# Designing a minibinder against a HEPN AbiU2-like protein

The chemical problem at this site is that oily and polar groups lie side by side. The target, a HEPN AbiU2-like domain-containing protein from Pseudomonadota, offers a mostly helical surface on which aromatic and aliphatic side chains mingle with glutamine, glutamate and arginine. A binder has to cover the apolar parts without paying too much for stripping water from the rest.

Target sequence: MQAMNLGAVDPFIADLEERLLRRLIEEERTPLPDALFVSAQSQMWIFAAYELLRTWRQRASDMIKWHDNSGLEIKLRALEEDQGYRHFGRAYRASQIKKVIEDPSMIPRIRDDLRRVHILFGRLEALRVSLAKHEVRGRIGSVALAPGYGRINQWCGALDYELENGRYSMGYVNRREIADDIRGLLTMDELPTGEELASFDEYMKGPPHDLLD

Starting minibinder, 66 residues: AEEVLELFEELKKKNPKYAKLLTFYQEIFEELYEIYFDDDDDDDGSITEEEFEALFKSFLEAFANS

Folding the sequences together gives this model.
């Protein structure tokens, strides 16, 4: 469910991105309708990826919390008692809790998975926030072209979006990089160290400046 | 939700070359809708049903110009 439809959409968007780049090179100007279409695809894909990953992270964290507090069976019972009306989502979550109760070795694996996605999620979240700022400015009647579509990456055609920390550019990220990072999670053999996670977290805050409100 | 799903179907007919892509996005819409509104596990999602549907309607306008 979570990755399957995003994985199916990714090649479609990648093809659009490649065609966008080819047209830019051939016409030596931005093919604006194509750029706007790729932008819409990119923004929706990023939104969906963010929301699915955020939800997974919350549920993984809750599972660890309930395990650590000996609350798994209490939570399972609450989900199973809930009602005369059946909810597919509650049944699925109950089954996941049952699996953890039956196999506690899943908890260390969930902790490892949370570490594996930490940096990717931080980048995805920053990109999602950046797109929300551009969407507000780029809605009806704005000078929209720059805020709404990003920069066409010269290597792959994906749209580069600038990440900012208030007043500093923190580089560029595009949808293709996020999609590749997600695929890389399946083959990640080494976990980020605590130091690498902390270093990433400090990088995302930007230079140490007093931003008094 | 029914209004957005009807729009997906309308756009698939109008844009046959994107029908497969629209089908994948429709499935994503349905999955996210379930997460936010049918599961009833009140996460900090904070997005209202109206806001969620407006986001998808705005996205689908891109196909009307293609």
């Amino acid at each position: 469910m979570q990755a399957m439809n995003l994985g199916a959409v990714d090649p479609f968007i990648a093809d659009l991105e490649e065609r966008l780049l080819r047209r830019l090179i051939e016409e030596e100007r931005t093919p604006l309708p194509d750029a706007l279409f790729v932008s819409a695809q990119s923004q929706m894909w990023i939104f969906a990826a963010y929301e699915l990953l955020r939800t997974w992270r919350q549920r993984a964290s809750d599972m660890i919390k309930w395990h650590d507090n000996s609350g798994l069976e209490i939570k399972l019972r609450a989900l199973e008692e809930d009602q005369g009306y059946r909810h597919f989502g509650r049944a699925y979550r109950a089954s996941q809790i049952k699996k953890v109760i039956e196999d506690p070795s899943m908890i260390p694996r969930i902790r490892d998975d949370l570490r594996r996605v930490h940096i990717l999620f931080g980048r995805l979240e920053a990109l999602r926030v950046s797109l929300a700022k551009h969407e507000v400015r780029g809605r009806i009647g704005s000078v929209a072209l720059a805020p709404g579509y990003g920069r066409i990456n010269q290597w792959c055609g994906a749209l580069d979006y600038e990440l900012e920390n208030g007043r500093y550019s923190m580089g560029y990220v595009n949808r293709r990089e996020i999609a590749d990072d997600i695929r890389g999670l399946l083959t990640m053999d080494e976990l980020p160290t605590g130091e690498e996670l902390a270093s990433f977290d400090e990088y995302m805050k930007g230079p140490p400046h007093d931003l008094l409100d | 939700a029914e209004e957005v799903l009807e729009l997906f179907e309308e756009l698939k007919k109008k844009n046959p070359k994107y029908a497969k892509l629209l089908t994948f996005y429709q499935e994503i819409f349905e999955e996210l809708y379930e997460i936010y509104f049918d599961d009833d596990d009140d996460d900090d999602g904070s997005i209202t049903e109206e806001e969620f549907e407006a986001l998808f309607k705005s996205f689908l306008e891109a196909f009307a110009n293609s």

The binder lays its second and third helices against the target, with an aspartate-rich loop between them. Each variant is made from the best design so far, the template, and compared with it. All structures and binding effects here are computed estimates that experiments would have to confirm.

## 1. Phenylalanine 24 to proline

Phe24, in the binder's second helix, rests against target Ala8, Val9 and Phe12. The predicted effect of proline on binding is negative. Pro24 touches target Asn5, Ala8 and Val9 but not Phe12, and binder Tyr25 loses a hydrogen bond to target Gln41. Proline probably costs both aromatic surface and helix regularity, so the template stays.

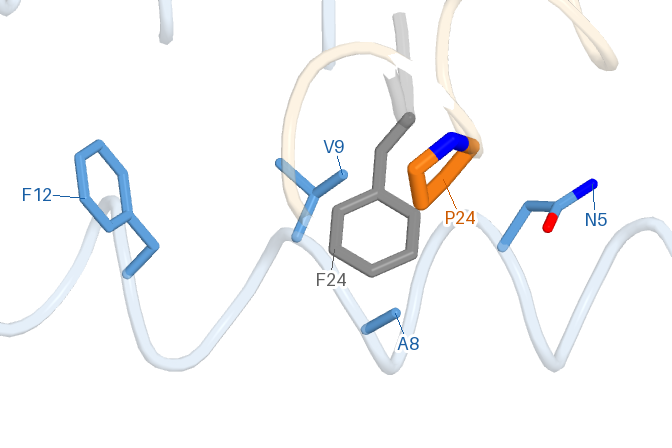
Phenylalanine 24 to proline, with the old side chain in gray, the new in orange, and target Asn5, Ala8, Val9 and Phe12 in blue. In every panel, a dashed line is a polar contact in that particular model; some don't hold up in repeat predictions, and the text doesn't count them.

## 2. Tyrosine 18 to lysine, glycine 45 to aspartate

Both positions are in binder loops: Tyr18 leans on target Phe37, while Gly45 has no lasting contact. With this pair, the binder ends up with far worse predicted binding. The variant cannot be placed reliably on the target, so there are no new contacts to read. Lost aromatic packing or reduced loop freedom could be responsible, and neither substitution is kept.

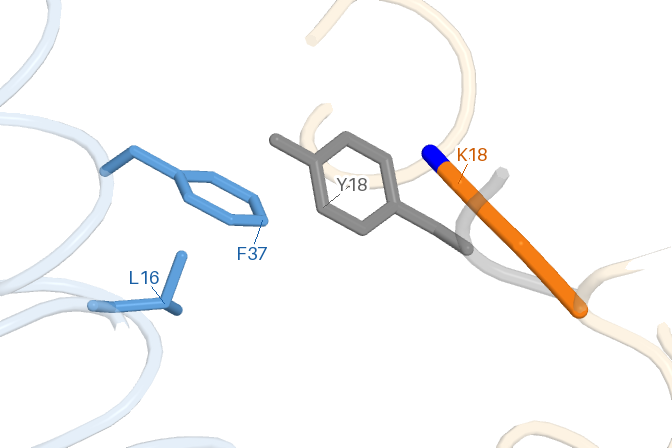
Tyrosine 18 to lysine, beside target Leu16 and Phe37.

## 3. Aspartate 40 to proline, alanine 62 to threonine

Asp40, in the binder's acidic loop, only grazes target Arg90, and Ala62, in its third helix, touches target Phe37. The calculations indicate that these substitutions favor complex formation, and the variant becomes the template.

Thr62 covers target Ala40 as well as Phe37, and Pro40 brushes target His87. Binder Ile28 also reaches target Leu6, and binder Asp38 hydrogen-bonds to the backbone of target Gly89. Extra packing or a stiffer loop may explain the gain, but the two cannot be separated here.

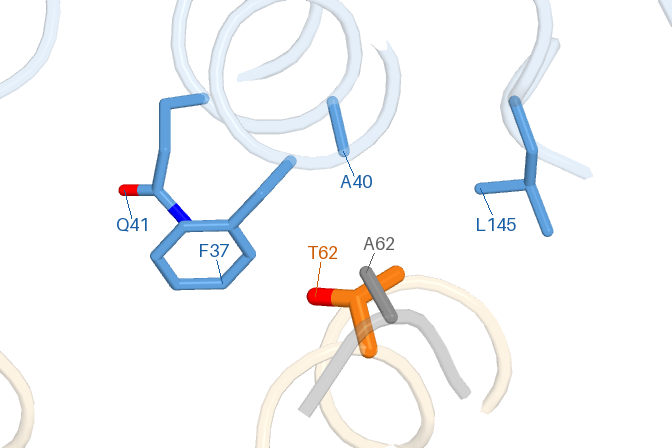
Alanine 62 to threonine, with target Phe37, Ala40, Gln41 and Leu145.

## 4. Tyrosine 25 to leucine, aspartate 39 to tryptophan

Tyr25, in the binder's second helix, lies on target Val9 and Met44 and hydrogen-bonds to Gln41. Its loop residue Asp39 forms salt bridges with target Arg90 and Arg93. Carrying both substitutions, the binder is predicted to be severely impaired in binding relative to the template.

Leu25 keeps the apolar contacts without the hydrogen bond, and Trp39 lies against target Arg59 and Gly89 with no charge to offer. Losing polar partners at both positions is a plausible cause, even though binder Asp41 picks up target Arg93. The pair is dropped.

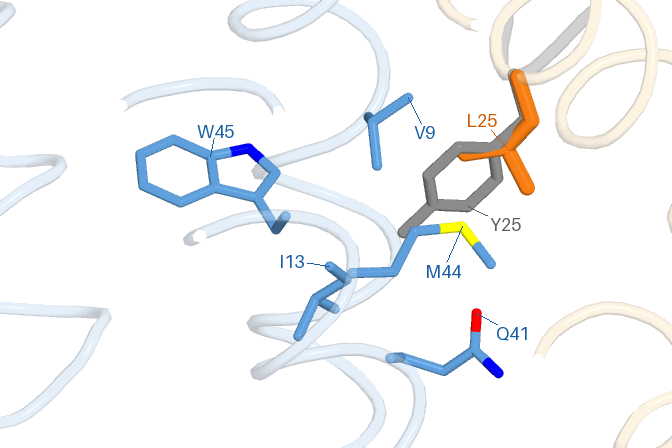
Tyrosine 25 to leucine in the double variant, with target Val9, Gln41, Met44 and Trp45.

## 5. Tyrosine 25 to leucine

Here the only change is at binder Tyr25, the partner of target Val9, Met44 and Gln41. The leucine variant is predicted to engage the target less strongly than the template does, and is set aside. Leu25 again retains the apolar contacts but cannot hydrogen-bond, suggesting that the hydroxyl, the ring or both matter. The milder loss implies that Trp39 adds to the damage in the previous variant.

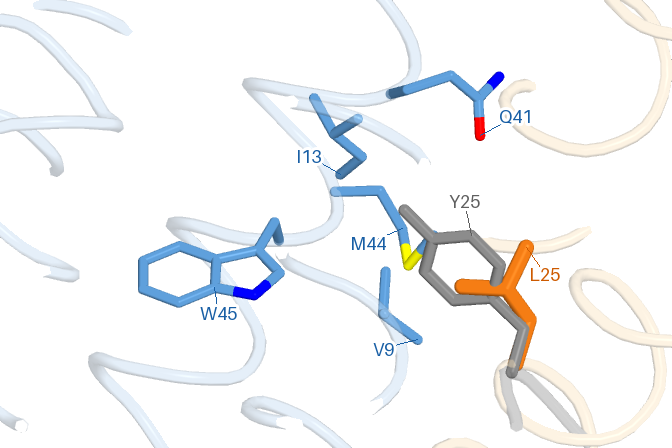
Tyrosine 25 to leucine alone, with target Val9, Gln41, Met44 and Trp45.

## 6. Leucine 55 to methionine

Leu55, in the binder's third helix, meets target Met44, Phe47 and Val143. With methionine here, computed binding is essentially unaffected. Met55 holds target Met44 and Phe47 and lets go of Val143, so a similarly sized apolar chain seems sufficient. The template keeps leucine.

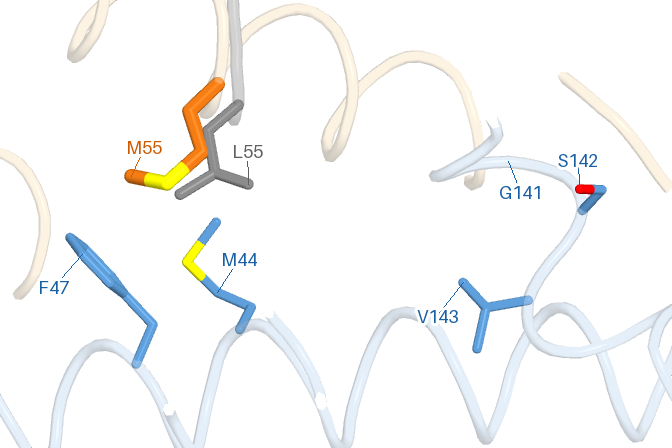
Leucine 55 to methionine, near target Met44, Phe47 and Val143.

## 7. Tyrosine 25 to phenylalanine, glutamate 31 to methionine

Binder Tyr25 hydrogen-bonds to target Gln41 beside Val9 and Met44, while Glu31, further along the same binder helix, touches target Gln2 and Leu52. The modelled effect of the pair on binding is negative, and the template stands.

Phe25 adds contact with target Trp45 but gives up the hydrogen bond, and Met31 lies against target Gln2 and Asn5. As with leucine, the missing bond is a reasonable suspect, although Met31 may share the blame.

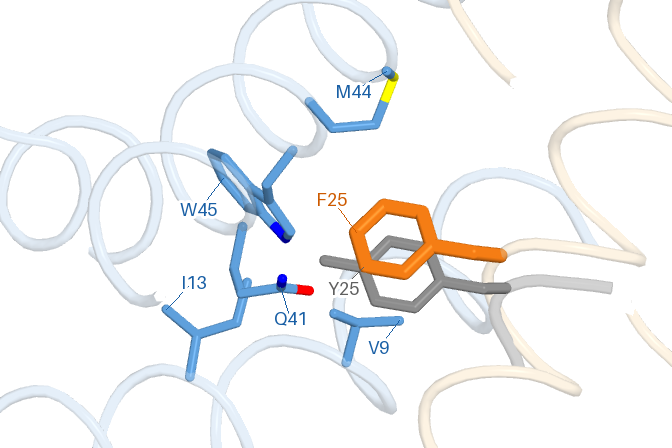
Tyrosine 25 to phenylalanine, among target Val9, Gln41, Met44 and Trp45.

## 8. Isoleucine 35 to leucine

Ile35, late in the binder's second helix, sits on target Thr55. With leucine, the binder is expected to bind about as well as before. Leu35 makes the same contact, so the position of the branch appears to matter little. Isoleucine stays.

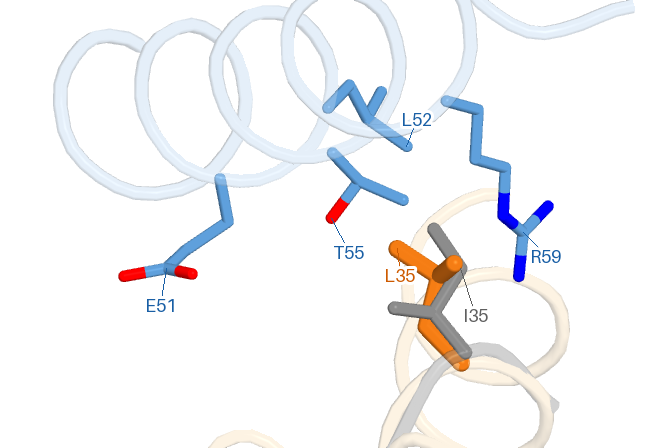
Isoleucine 35 to leucine, with target Glu51, Leu52, Thr55 and Arg59.

## 9. Leucine 32 to phenylalanine

Leu32, in the binder's second helix, nestles among target Phe47, Ala48 and Leu52. The calculations indicate that phenylalanine strongly disfavors complex formation, so leucine is retained.

Phe32 touches target Ala48, Glu51 and Leu52 but not Phe47. Along the helix, binder Tyr25 loses its hydrogen bond to target Gln41, and binder Glu31 and Ile35 part from target Leu52 and Thr55, respectively. The rigid ring probably fits poorly and levers the helix out of place.

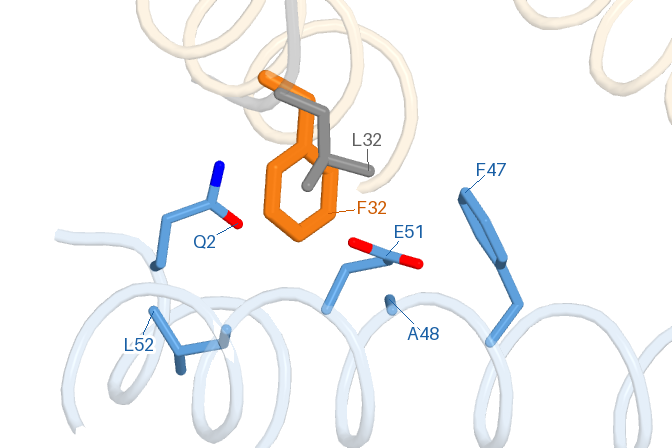
Leucine 32 to phenylalanine, with target Phe47, Ala48, Glu51 and Leu52.

## 10. Phenylalanine 59 to tryptophan

Phe59, in the binder's third helix, covers target Ala40, Gln41 and Met44. Carrying tryptophan, the binder has poorer predicted binding than the template. Trp59 keeps those contacts and hydrogen-bonds to target Gln41, but binder Tyr25 loses its own bond to that residue. The larger ring may disrupt a better arrangement around the glutamine, and it is not adopted.

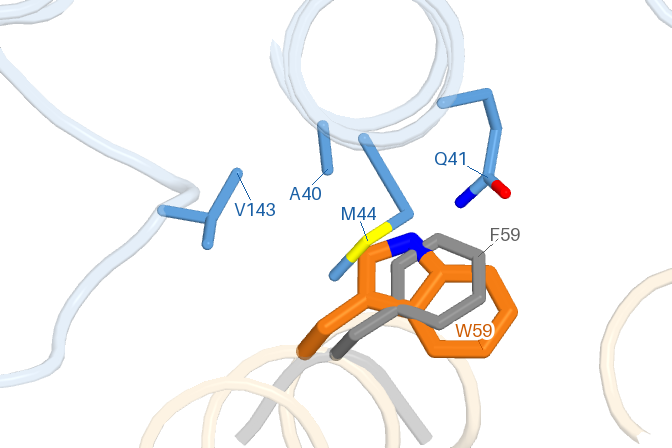
Phenylalanine 59 to tryptophan, with target Ala40, Gln41, Met44 and Val143.

## 11. Tyrosine 36 to phenylalanine

Tyr36, in the binder's second helix, rests on target Glu51 and hydrogen-bonds to it. The phenylalanine variant is modelled to engage the target more strongly than the template does, and replaces it.

Phe36 loses the hydrogen bond, stays against target Glu51 and gains Phe47. The hydroxyl may have barely repaid the cost of leaving water, and without it the ring seems free to settle against an aromatic partner.

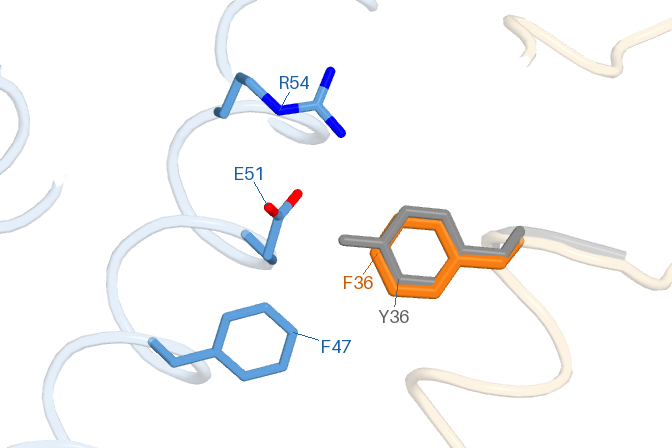
Tyrosine 36 to phenylalanine, beside target Phe47, Glu51 and Arg54.

## 12. Leucine 32 to methionine, phenylalanine 56 to isoleucine

Binder Leu32 contacts target Phe47, Ala48 and Leu52, and Phe56, in the binder's third helix, contacts target Met44. With these substitutions, predicted binding suffers, and neither is carried forward.

Met32 keeps leucine's partners and adds target Glu51. Ile56 has no persistent contact, though binder Phe29 now reaches target Met44. Losing the ring at position 56 is a likely cause, but a cost from the more flexible methionine cannot be excluded.

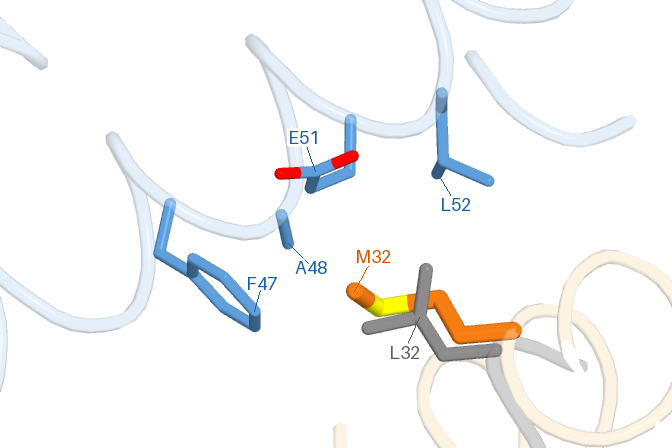
Leucine 32 to methionine, with target Phe47, Ala48, Glu51 and Leu52.

## 13. Tyrosine 25 to tryptophan

In this template, Tyr25 lies on target Val9 and Met44 and hydrogen-bonds to the side chain and backbone of target Gln41. The computed effect of tryptophan on binding is positive, making this the new template.

Trp25 keeps the apolar contacts, extends to target Trp45 and still bonds to the Gln41 side chain, presumably through its indole NH. Leucine offers neither that reach nor a donor, and phenylalanine offers only the reach. Tryptophan probably gains by supplying both.

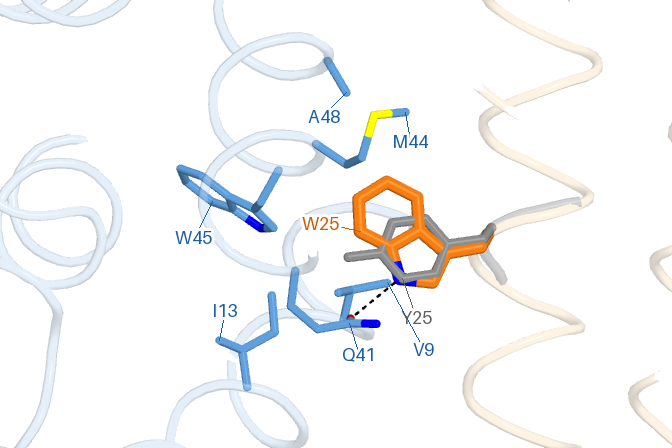
Tyrosine 25 to tryptophan, among target Val9, Gln41, Met44 and Trp45.

## 14. Aspartate 38 to isoleucine, aspartate 42 to tyrosine

Asp38 ends the binder's second helix, its backbone hydrogen-bonded to target His87, and the loop's Asp42 forms a salt bridge with target Arg59. As for this pair, predicted binding ends up about where it was.

Ile38 makes no stable contact, and Tyr42 hydrogen-bonds to target Arg54. Binder Asp39 takes over target Arg59, suggesting that the loop compensates by exchanging partners. The template keeps both aspartates.

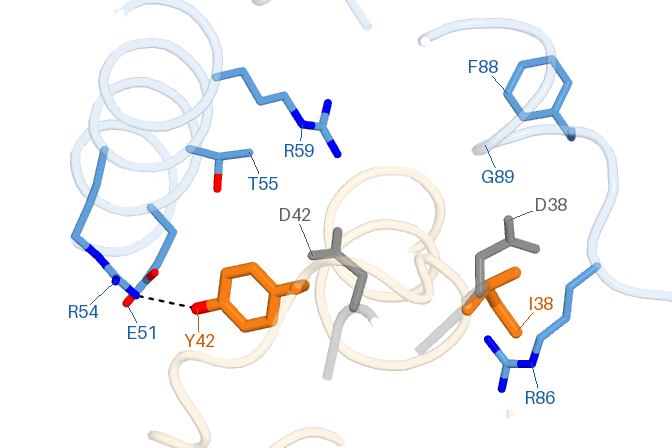
Aspartate 42 to tyrosine and aspartate 38 to isoleucine, with target Arg54, Arg59, Phe88 and Gly89.

## 15. Aspartate 44 to glycine

Asp44, in the same binder loop, forms a salt bridge with target Arg54. The calculations indicate that glycine is roughly neutral toward complex formation. Gly44 only skims that arginine, but binder Asp41 gains a salt bridge with target Arg93, and binder Pro40 meets target Arg90. These may offset the loss, and the template is unchanged.

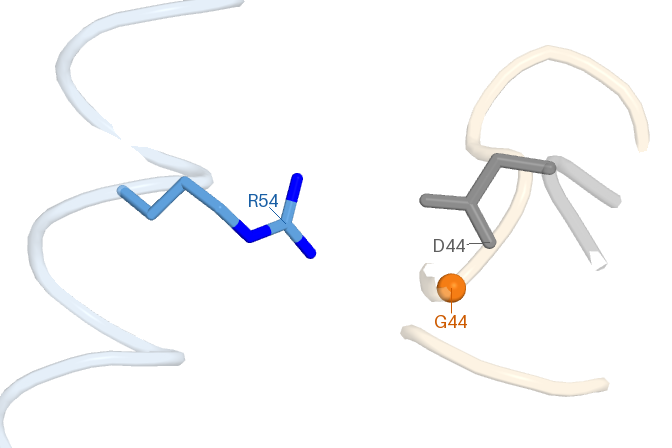
Aspartate 44 to glycine near target Arg54, with the old binder laid onto the new pose.

## 16. Phenylalanine 56 to aspartate, phenylalanine 59 to valine

Both rings on the binder's third helix press on target Met44, and Phe59 also covers target Ala40 and Gln41. Carrying these substitutions, the binder is greatly impaired in predicted binding, and the template is retained.

No trustworthy bound arrangement emerges, so contacts cannot explain the result. Removing two rings and putting a charge beside an apolar patch could harm the interface, the binder's fold or both.

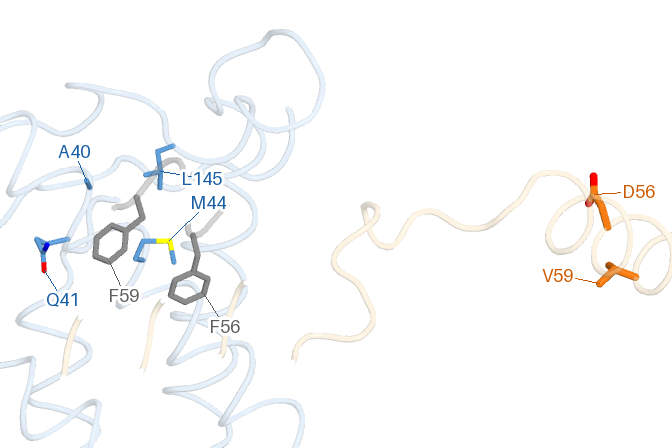
Phenylalanine 59 to valine and phenylalanine 56 to aspartate, laid onto the earlier design's pose, with target Ala40, Gln41, Met44 and Leu145.

## 17. Glutamate 27 to histidine

Glu27, in the binder's second helix, makes only glancing contact with target Asn5. The histidine variant is predicted to engage the target about as strongly as the template does. His27 sits more fully against that asparagine, but the contact is probably too peripheral to matter. Glutamate remains.

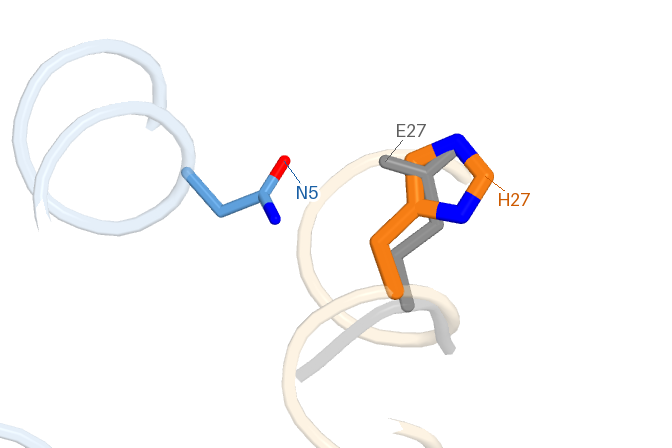
Glutamate 27 to histidine, beside target Asn5.

## 18. Serine 46 to aspartate

Binder Ser46 lies in the loop with no regular partner on the target. With aspartate here, modelled binding is essentially unaffected. Asp46 finds no partner either, which probably explains why the extra charge adds nothing. Serine stays.

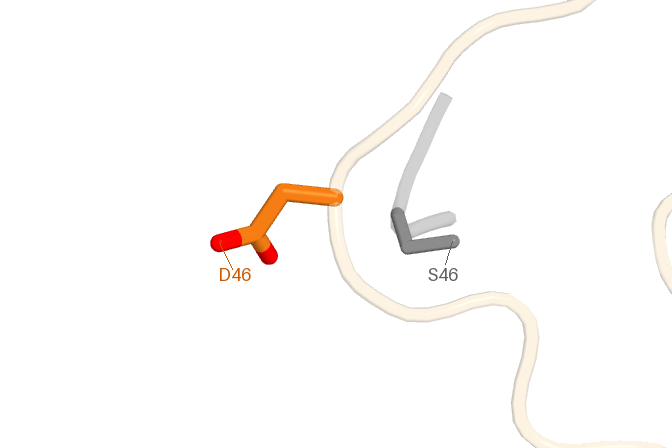
Serine 46 to aspartate, with no target residue close enough to be drawn.

## The resulting design

The best design is variant 13, which combines tyrosine 25 to tryptophan, tyrosine 36 to phenylalanine, aspartate 40 to proline and alanine 62 to threonine. It is predicted to bind far better than the starting design, and its interface is modelled with confidence.

Final sequence: AEEVLELFEELKKKNPKYAKLLTFWQEIFEELYEIFFDDPDDDDGSITEEEFEALFKSFLETFANS

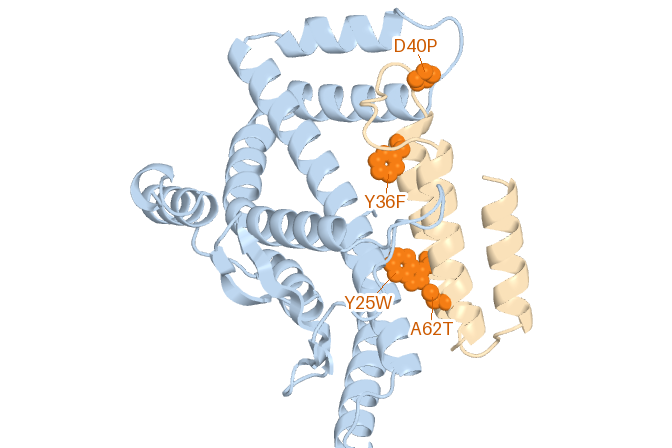
The whole final complex, with the target in pale blue, the binder in pale orange and the side chains that differ from the start as orange spheres.

## What this target wants from a binder

The predictions favor a broad apolar face built from two helices. On the binder's second helix, they favor phenylalanine at 24 against target Val9 and Phe12, leucine at 32 among target Phe47, Ala48 and Leu52, and phenylalanine at 36 against target Phe47. Position 25 does best with a large aromatic side chain that can also donate a hydrogen bond to target Gln41. On the third helix, they favor phenylalanines at 56 and 59 over target Met44. Threonine at 62, against target Phe37 and Ala40, is supported only together with proline at 40.

Binder positions 35 and 55 accept the similar apolar side chains tried. The acidic loop faces the target's arginines and can spare some of its aspartates, although Asp39 seems worth keeping and extra charge at 46 brings no predicted gain.

The predictions argue against proline at 24, larger rings at 32 or 59, a side chain without a donor at 25, and stripping the aromatic cover from target Met44. They also suggest judging each hydrogen bond in its setting: the one from position 25 appears worth preserving, while the one from position 36 is better traded for packing.